Side-chain changes in a nanobody against a Shimia DUF5333 protein

A tryptophan on a helix, flanked by small aliphatic residues and arginines, marks the site considered here on a DUF5333 domain-containing protein from an unclassified Shimia. All structures and the effects of all changes are computed, not measured.

The target sequence is MKRLISAALLGSIVLAGGAGGASAKPSLREVEEIYEPLYWALVAFEIADACDSLEGRKLKGATDGWALVRKARSLGYSNEEIRAFLDSDEEKARMRARGDAYFKHKGASHENPETFCALGRAEMERNSQIGVYLRAK

The starting nanobody, numbered sequentially along its chain, is QVQLVESGGGLVQAGGSLRLSCAASGITDDIIFMGWYRQAPGKERELVAGIDSFRGKIYYADSVKGRFTISRDNAKNTVYLQMNSLKPEDTAVYYCAAVLNTSTDPFYWGQGTQVTVSS

Computed backbone of the complex, before any changes:
């Protein structure tokens, strides 16, 4: 089983949504300062879910998630645009596919959960944008 | 000015029940999240239960599922936590938390209410 971190992050890591218009305002998927931090946090929590010896920093995740919503609003995206992006099955699938490719590239596999633990510890050691959400149990 | 006021904490024997209330006042914007975190000595503050009105979801920590029920009275800007089948490990300070639809602060916190479950 693989699960994106949603139930443990109430108010939680919140994806930002967007709509393009005649002015070519980009989709939130293309807004790096929203999309990339969200992606890194979601990857971190997937690692924690797959690895019994690590846990995700849930309050940090929730705090940063709500801060990303505020940032998207400051960039001109409405709450409806943000909510639509977060609830979009297409965008969820794209983010899932990117995460799965990263795990495959790093040699992490659900058939061997310890590979996620090794990955998580490596990200923590280099203090990466993924690792900052992880801690040892 | 936004204020969150918790009530309903106290001392209870294991297996007992408590009902926490949190009333929000000074609200000038929509509340898009309201819920409960708890902190035991030496531990990080953890989410217990919350109502996410932004995405229309209700969340519970795994450790409280089936025992705790969160509910909200939107007319009163009040959230409740019904805590049944309490265990000594539920002992903590319980904090009300809210997120408003504003751009100024991710979380507003109450002062906390102590819940102590004796064996």
């Amino acid at each position: 089983m693989k699960r994106l971190i949603s139930a443990a992050l109430l108010g939680s890591i919140v994806l930002a949504g967007g709509a393009g218009g005649a002015s070519a305002k980009p989709s939130l998927r293309e807004v790096e300062e929203i999309y990339e931090p969200l992606y890194w946090a979601l990857v971190a929590f997937e690692i924690a879910d797959a690895c019994d010896s690590l846990e995700g920093r849930k309050l940090k995740g929730a705090t940063d998630g709500w801060a990303l919503v505020r940032k998207a609003r400051s960039l001109g995206y409405s709450n409806e645009e943000i909510r639509a992006f977060l609830d979009s099955d297409e965008e969820k699938a794209r983010m899932r596919a990117r995460g799965d490719a990263y795990f495959k590239h790093k040699g992490a596999s659900h058939e061997n959960p310890e590979t996620f633990c090794a990955l998580g510890r490596a990200e923590m050691e280099r203090n990466s944008q993924i690792g900052v959400y992880l801690r040892a149990k | 000015q936004v204020q969150l006021v918790e009530s309903g904490g106290g001392l209870v024997q294991a297996g007992g029940s408590l009902r926490l209330s949190c009333a929000a006042s000074g609200i000038t914007d929509d509340i898009i999240f309201m819920g409960w975190y708890r902190q035991a000595p030496g531990k990080e503050r953890e989410l217990v239960a919350g109502i996410d009105s932004f995405r229309g979801k209700i969340y519970y920590a795994d450790s409280v599922k089936g025992r705790f029920t969160i509910s909200r009275d939107n007319a009163k800007n009040t959230v409740y936590l019904q805590m049944n089948s309490l265990k000594p490990e539920d002992t903590a300070v319980y904090y009300c938390a809210a997120v408003l639809n504003t751009s100024t602060d991710p979380f507003y916190w109450g002062q906390g209410t102590q819940v102590t479950v004796s064996s």

Initially, binder residues I32, F33, F54, V99 and F107 surround the tryptophan, target W66. Framework residues Y37 and W109 cover target L59, while E44 pairs with target R135. Each variant is compared with the parent, the best design up to that point.

For the binder carrying G50->N/S103->V, association is predicted to be strongly disfavored relative to the parent. G50 in CDR2 has no stable target contact, while the backbone of S103 in CDR3 hydrogen-bonds to target R70. The variant cannot be placed reliably, and the two changes cannot be separated here.

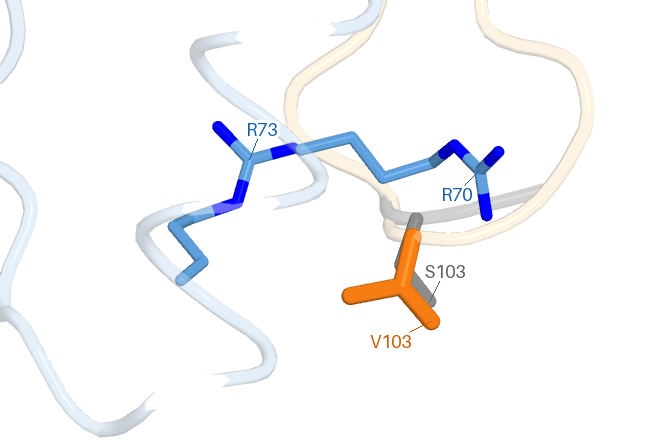
S103->V near target R70 and R73, overlaid on the parent's pose, with the old side chain gray, the new one orange and target residues blue. Dashes in these pictures mark polar contacts in a single prediction; the text counts only contacts that most of the models share.

It seems from the model that P106->T is favorable to binding. The CDR3 proline rests only on target T63, whereas threonine also meets W66 and R70 and hydrogen-bonds to the latter. A compact side chain with both a methyl and a hydroxyl plausibly suits this partly polar surface. This variant becomes the parent.

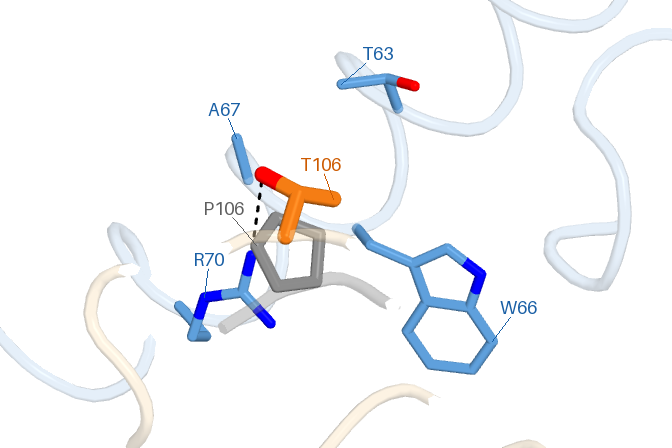
P106->T with target T63, W66, A67 and R70.

If the binder undergoes R55->G/S103->F, its complex is expected to form far less readily. In CDR2, R55 lies against target L86 and forms a salt bridge with D87; glycine keeps neither contact. F103 loses serine's slight touch on target R70. Binder D52 and F54 also leave target W66, suggesting a wider loosening of CDR2.

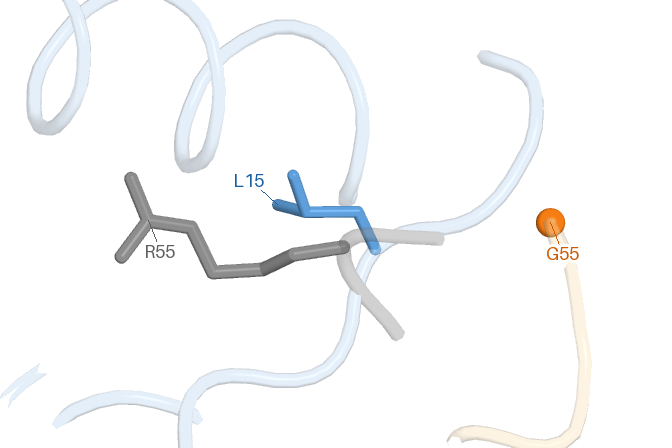
R55->G near target L15, with the parent overlaid on the new pose.

Set against the parent, the T106->Q variant is inferior in predicted binding. Glutamine merely grazes target R70, giving up threonine's hydrogen bond and its packing on T63 and W66. Binder F107 also loses target T63. Polarity alone is apparently insufficient, and the longer side chain may fit less closely.

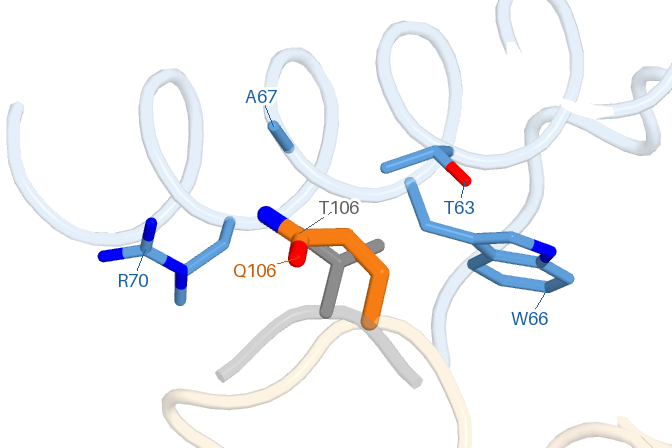
T106->Q with target T63, W66, A67 and R70.

With N101->Q/F107->Y, the modelled association is heavily disfavored. In CDR3, N101 hydrogen-bonds to target R73, whereas glutamine only brushes R73 and N79. Y107 keeps phenylalanine's contacts with target A62, T63 and W66, but the binder shifts and T106 loses its bond to target R70. The added hydroxyl may be awkward on this largely nonpolar patch, though either change could be responsible.

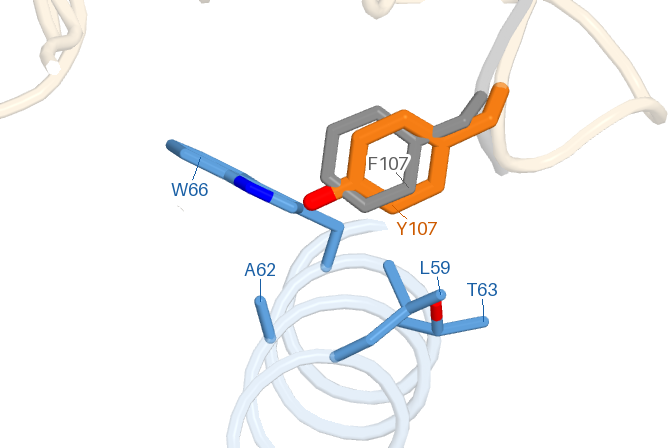
F107->Y with target L59, A62, T63 and W66.

F107->V, when placed in the parent, appears very unfavorable to predicted binding. The phenyl ring spans target A62, T63 and W66, and with valine no dependable arrangement emerges. Since valine is also hydrophobic, the position probably needs the ring's reach and flat surface.

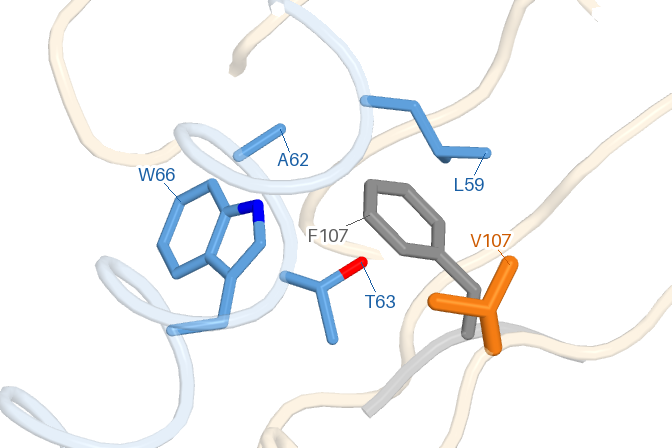
F107->V with target L59, A62, T63 and W66.

Given R55->G alone, the complex is predicted to form less readily. Glycine trades the contacts with target L86 and D87 for a glancing one with A16, and binder D52 and F54 again leave target W66. A substantial side chain here may steady CDR2. The penalty is smaller than for R55->G/S103->F, implying that F103 adds a cost in that pair.

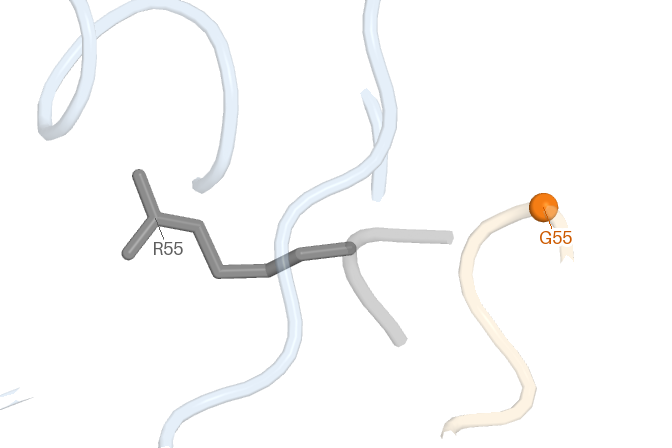
R55->G, with the parent overlaid on the new pose and no target residue near enough to draw.

The R55->W/Y59->R variant proves superior to the parent in computed binding. Tryptophan gives up the salt bridge but lies across target R83, L86 and D87, while binder position 59, also in CDR2, makes no lasting contact before or after. Broad packing by the indole is the likelier explanation, although neither change is tested alone. The gain comes despite T106 losing its hydrogen bond to target R70. Both changes are carried forward.

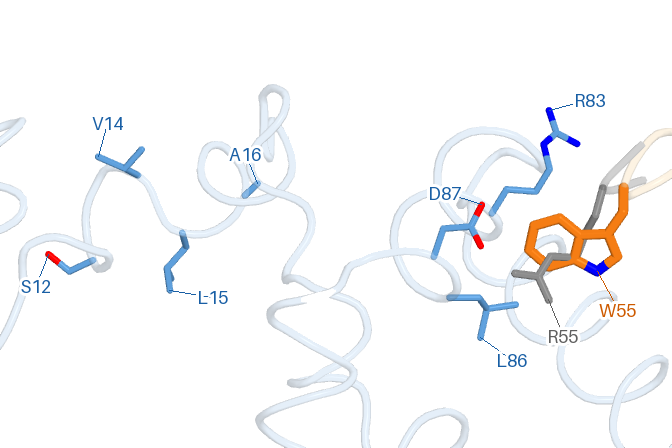
R55->W with target S12, V14, L15, A16, R83, L86 and D87.

For the binder carrying I32->V/F107->K, predicted association falls far below the parent's. I32 in CDR1 and F107 both press on target W66, with F107 now reaching L59 as well, and the variant finds no reliable placement. Replacing the ring with a flexible, charged chain is the more suspect change, given the result for F107->V.

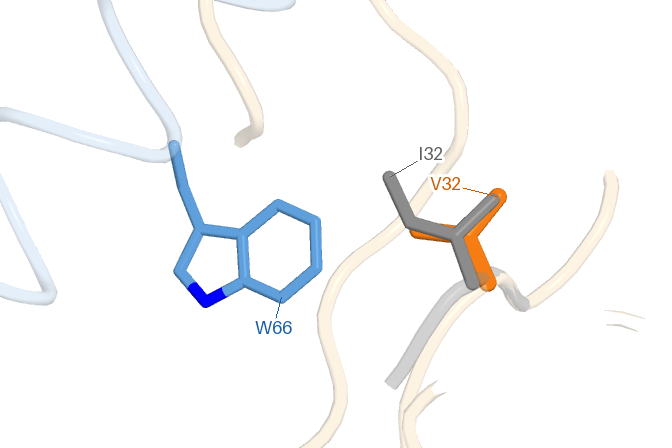
I32->V beside target W66, overlaid on the parent's pose.

It seems that W55->L/D105->N is highly unfavorable to modelled binding. Leucine offers less surface than tryptophan to target R83, L86 and D87, and asparagine removes a CDR3 charge beside target A67. The resulting complex is too uncertain to show which loss matters.

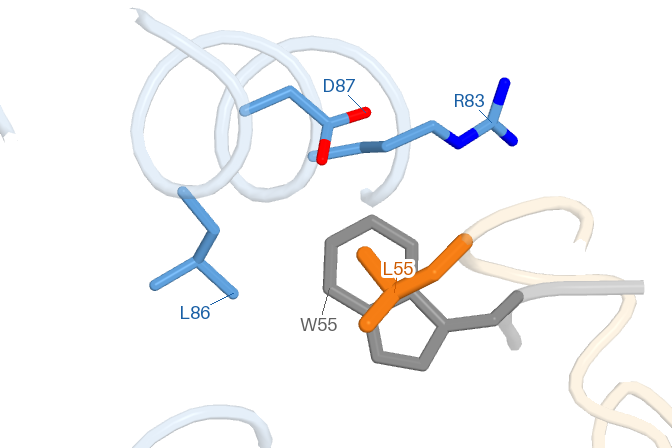
W55->L with target R83, L86 and D87.

If the binder undergoes T104->W, its complex is expected to form less readily. T104 in CDR3 hydrogen-bonds to target R70 through its backbone. Tryptophan instead lies against W66, V69, R70 and R73, and the binder shifts. The added packing may not repay the displacement needed to accommodate it.

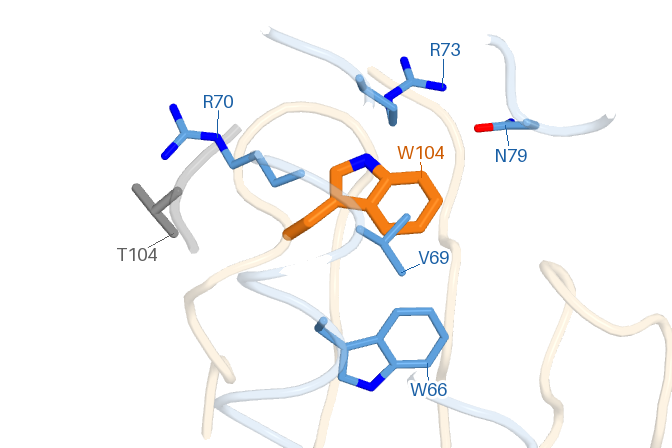
T104->W with target W66, V69, R70, R73 and N79, the parent overlaid on the new pose.

Compared with the parent, the N101->W/F107->H variant is greatly inferior in predicted binding. The binder adopts a different pose, in which position 101 exchanges hydrogen bonds to target R73 and N79 for packing on V69, R83 and L86. H107 retains only target W66. Added bulk at 101 and a smaller, more polar ring at 107 could each contribute.

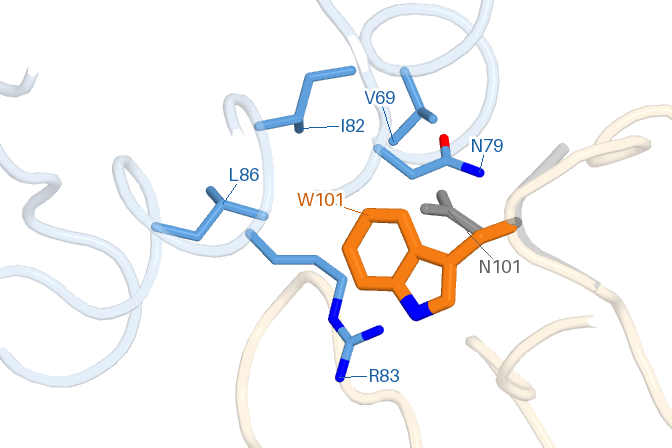
N101->W with target V69, N79, I82, R83 and L86, the parent overlaid on the new pose.

With F54->Y, association is predicted to be sharply disfavored. This CDR2 phenylalanine sits among target W66, N79, I82 and R83, and adding just a hydroxyl leaves the model unable to settle on a complex. The niche probably lacks room or a hydrogen-bonding partner for that oxygen.

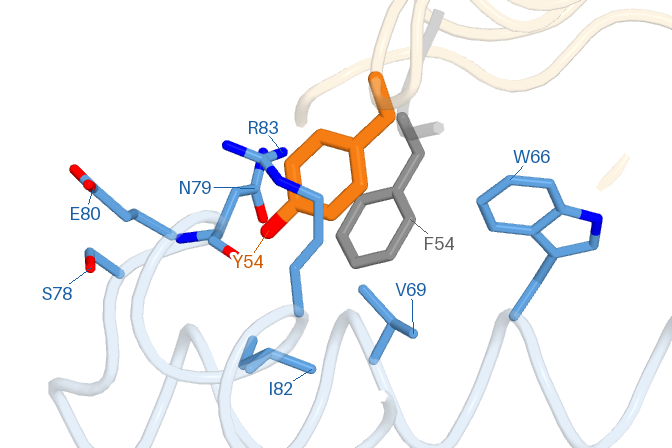
F54->Y among target W66, V69, S78, N79, E80, I82 and R83, overlaid on the parent's pose.

Placed in the parent, I32->D/T102->I appears favorable to computed binding. Aspartate preserves the CDR1 contact with target W66 and adds a salt bridge to R73. Position 102 in CDR3 remains marginal, brushing target R70 but no longer R73. The binder shifts, and T106 regains its hydrogen bond to target R70. Charge pairing is a plausible source of the gain, though it is not isolated. This variant becomes the parent.

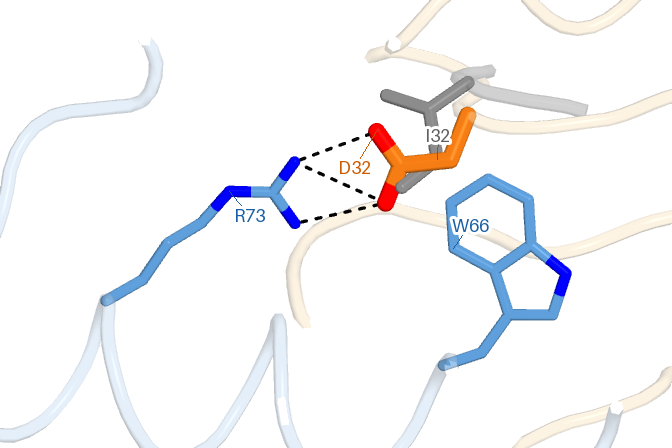
I32->D with target W66 and R73.

If the binder undergoes N101->Q/S103->Q, its complex is expected to form about as readily. Backbone hydrogen bonds to target R73 and R70 give way to packing on R73 and a light touch on R70, so those bonds seem dispensable. The tolerance of Q101 also points to Y107 as the earlier liability, although the parent differs. Neither change is kept.

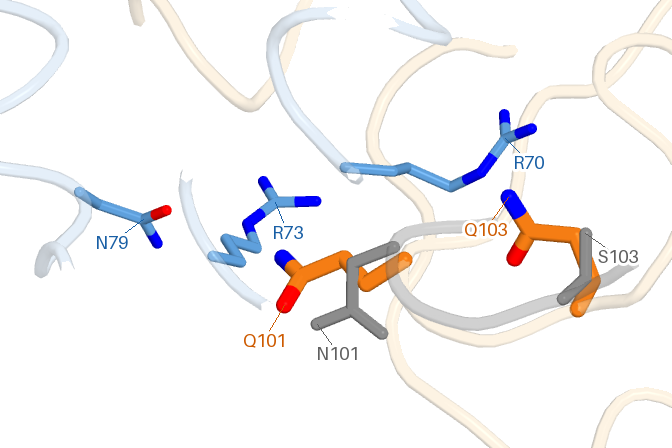
N101->Q/S103->Q with target R70, R73 and N79.

The N101->S/S103->V variant is essentially indistinguishable from the parent in predicted binding. Both positions keep their backbone hydrogen bonds, to target R73 and R70 respectively, which require no particular side chain. Since V103 is tolerated here, G50->N becomes the likelier cause of the first variant's large loss. The parent stands.

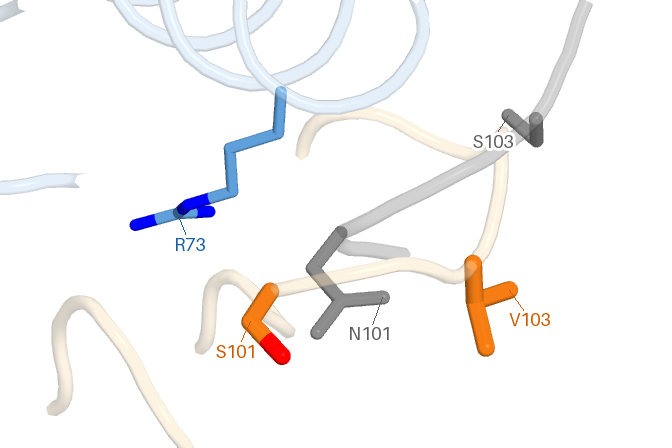
N101->S/S103->V with target R73.

For the binder carrying S103->Y/T106->F, modelled association is strongly disfavored. Y103 retains the backbone bond to target R70, but F106 only skims T63 and R70, losing threonine's packing and hydrogen bond as the binder shifts. As with glutamine, a larger residue at 106 seems to fit poorly, though the ring at 103 may share the cost.

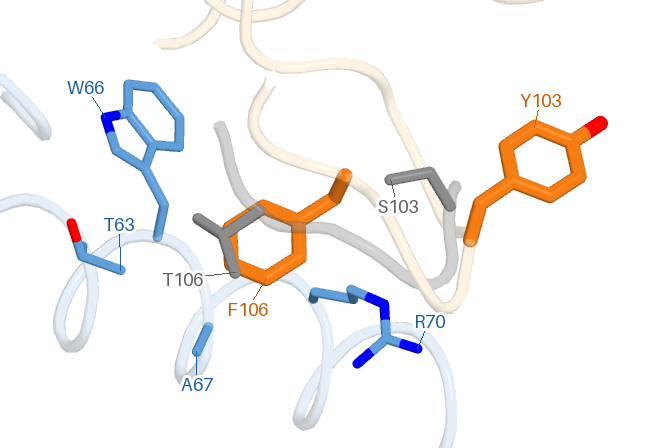
S103->Y/T106->F with target T63, W66, A67 and R70, the parent overlaid on the new pose.

The best design overall carries I32->D/R55->W/Y59->R/T102->I/P106->T. It is predicted to bind far better than the starting nanobody, with a confidently modelled interface.

Its sequence is QVQLVESGGGLVQAGGSLRLSCAASGITDDIDFMGWYRQAPGKERELVAGIDSFWGKIRYADSVKGRFTISRDNAKNTVYLQMNSLKPEDTAVYYCAAVLNISTDTFYWGQGTQVTVSS

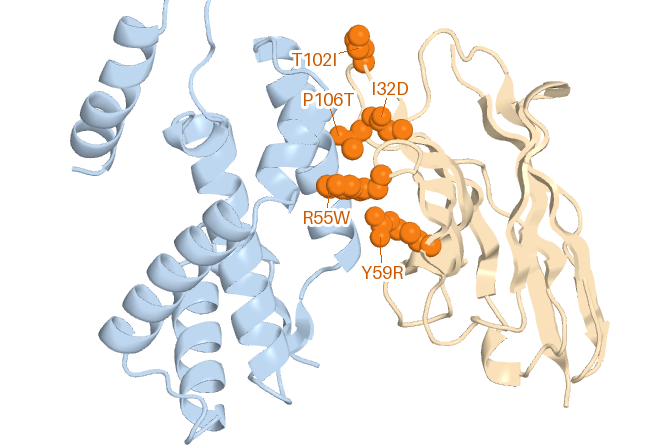
The final complex, with the target pale blue, the binder pale orange and side chains that differ from the start as orange spheres.

The predictions favor a binder that encloses target W66, with phenylalanine at 54 reaching toward I82 and R83 and phenylalanine at 107 covering L59, A62 and T63. Around this core they favor a large side chain at 55, best tryptophan among those tried, over target L86 and D87; a compact threonine at 106 between target T63 and R70; and probably aspartate at 32 opposite target R73. Framework contacts with target L59, and E44's salt bridges to target R57 and R135, complete the interface but are untested. Binder positions 101 and 103 accept several small or medium side chains.

The predictions argue against replacing either core phenylalanine, even with tyrosine, and against glycine at 55, glutamine at 106 or tryptophan at 104. On evidence from paired changes only, they also discourage asparagine at 50 and aromatic rings at 101, 103 and 106.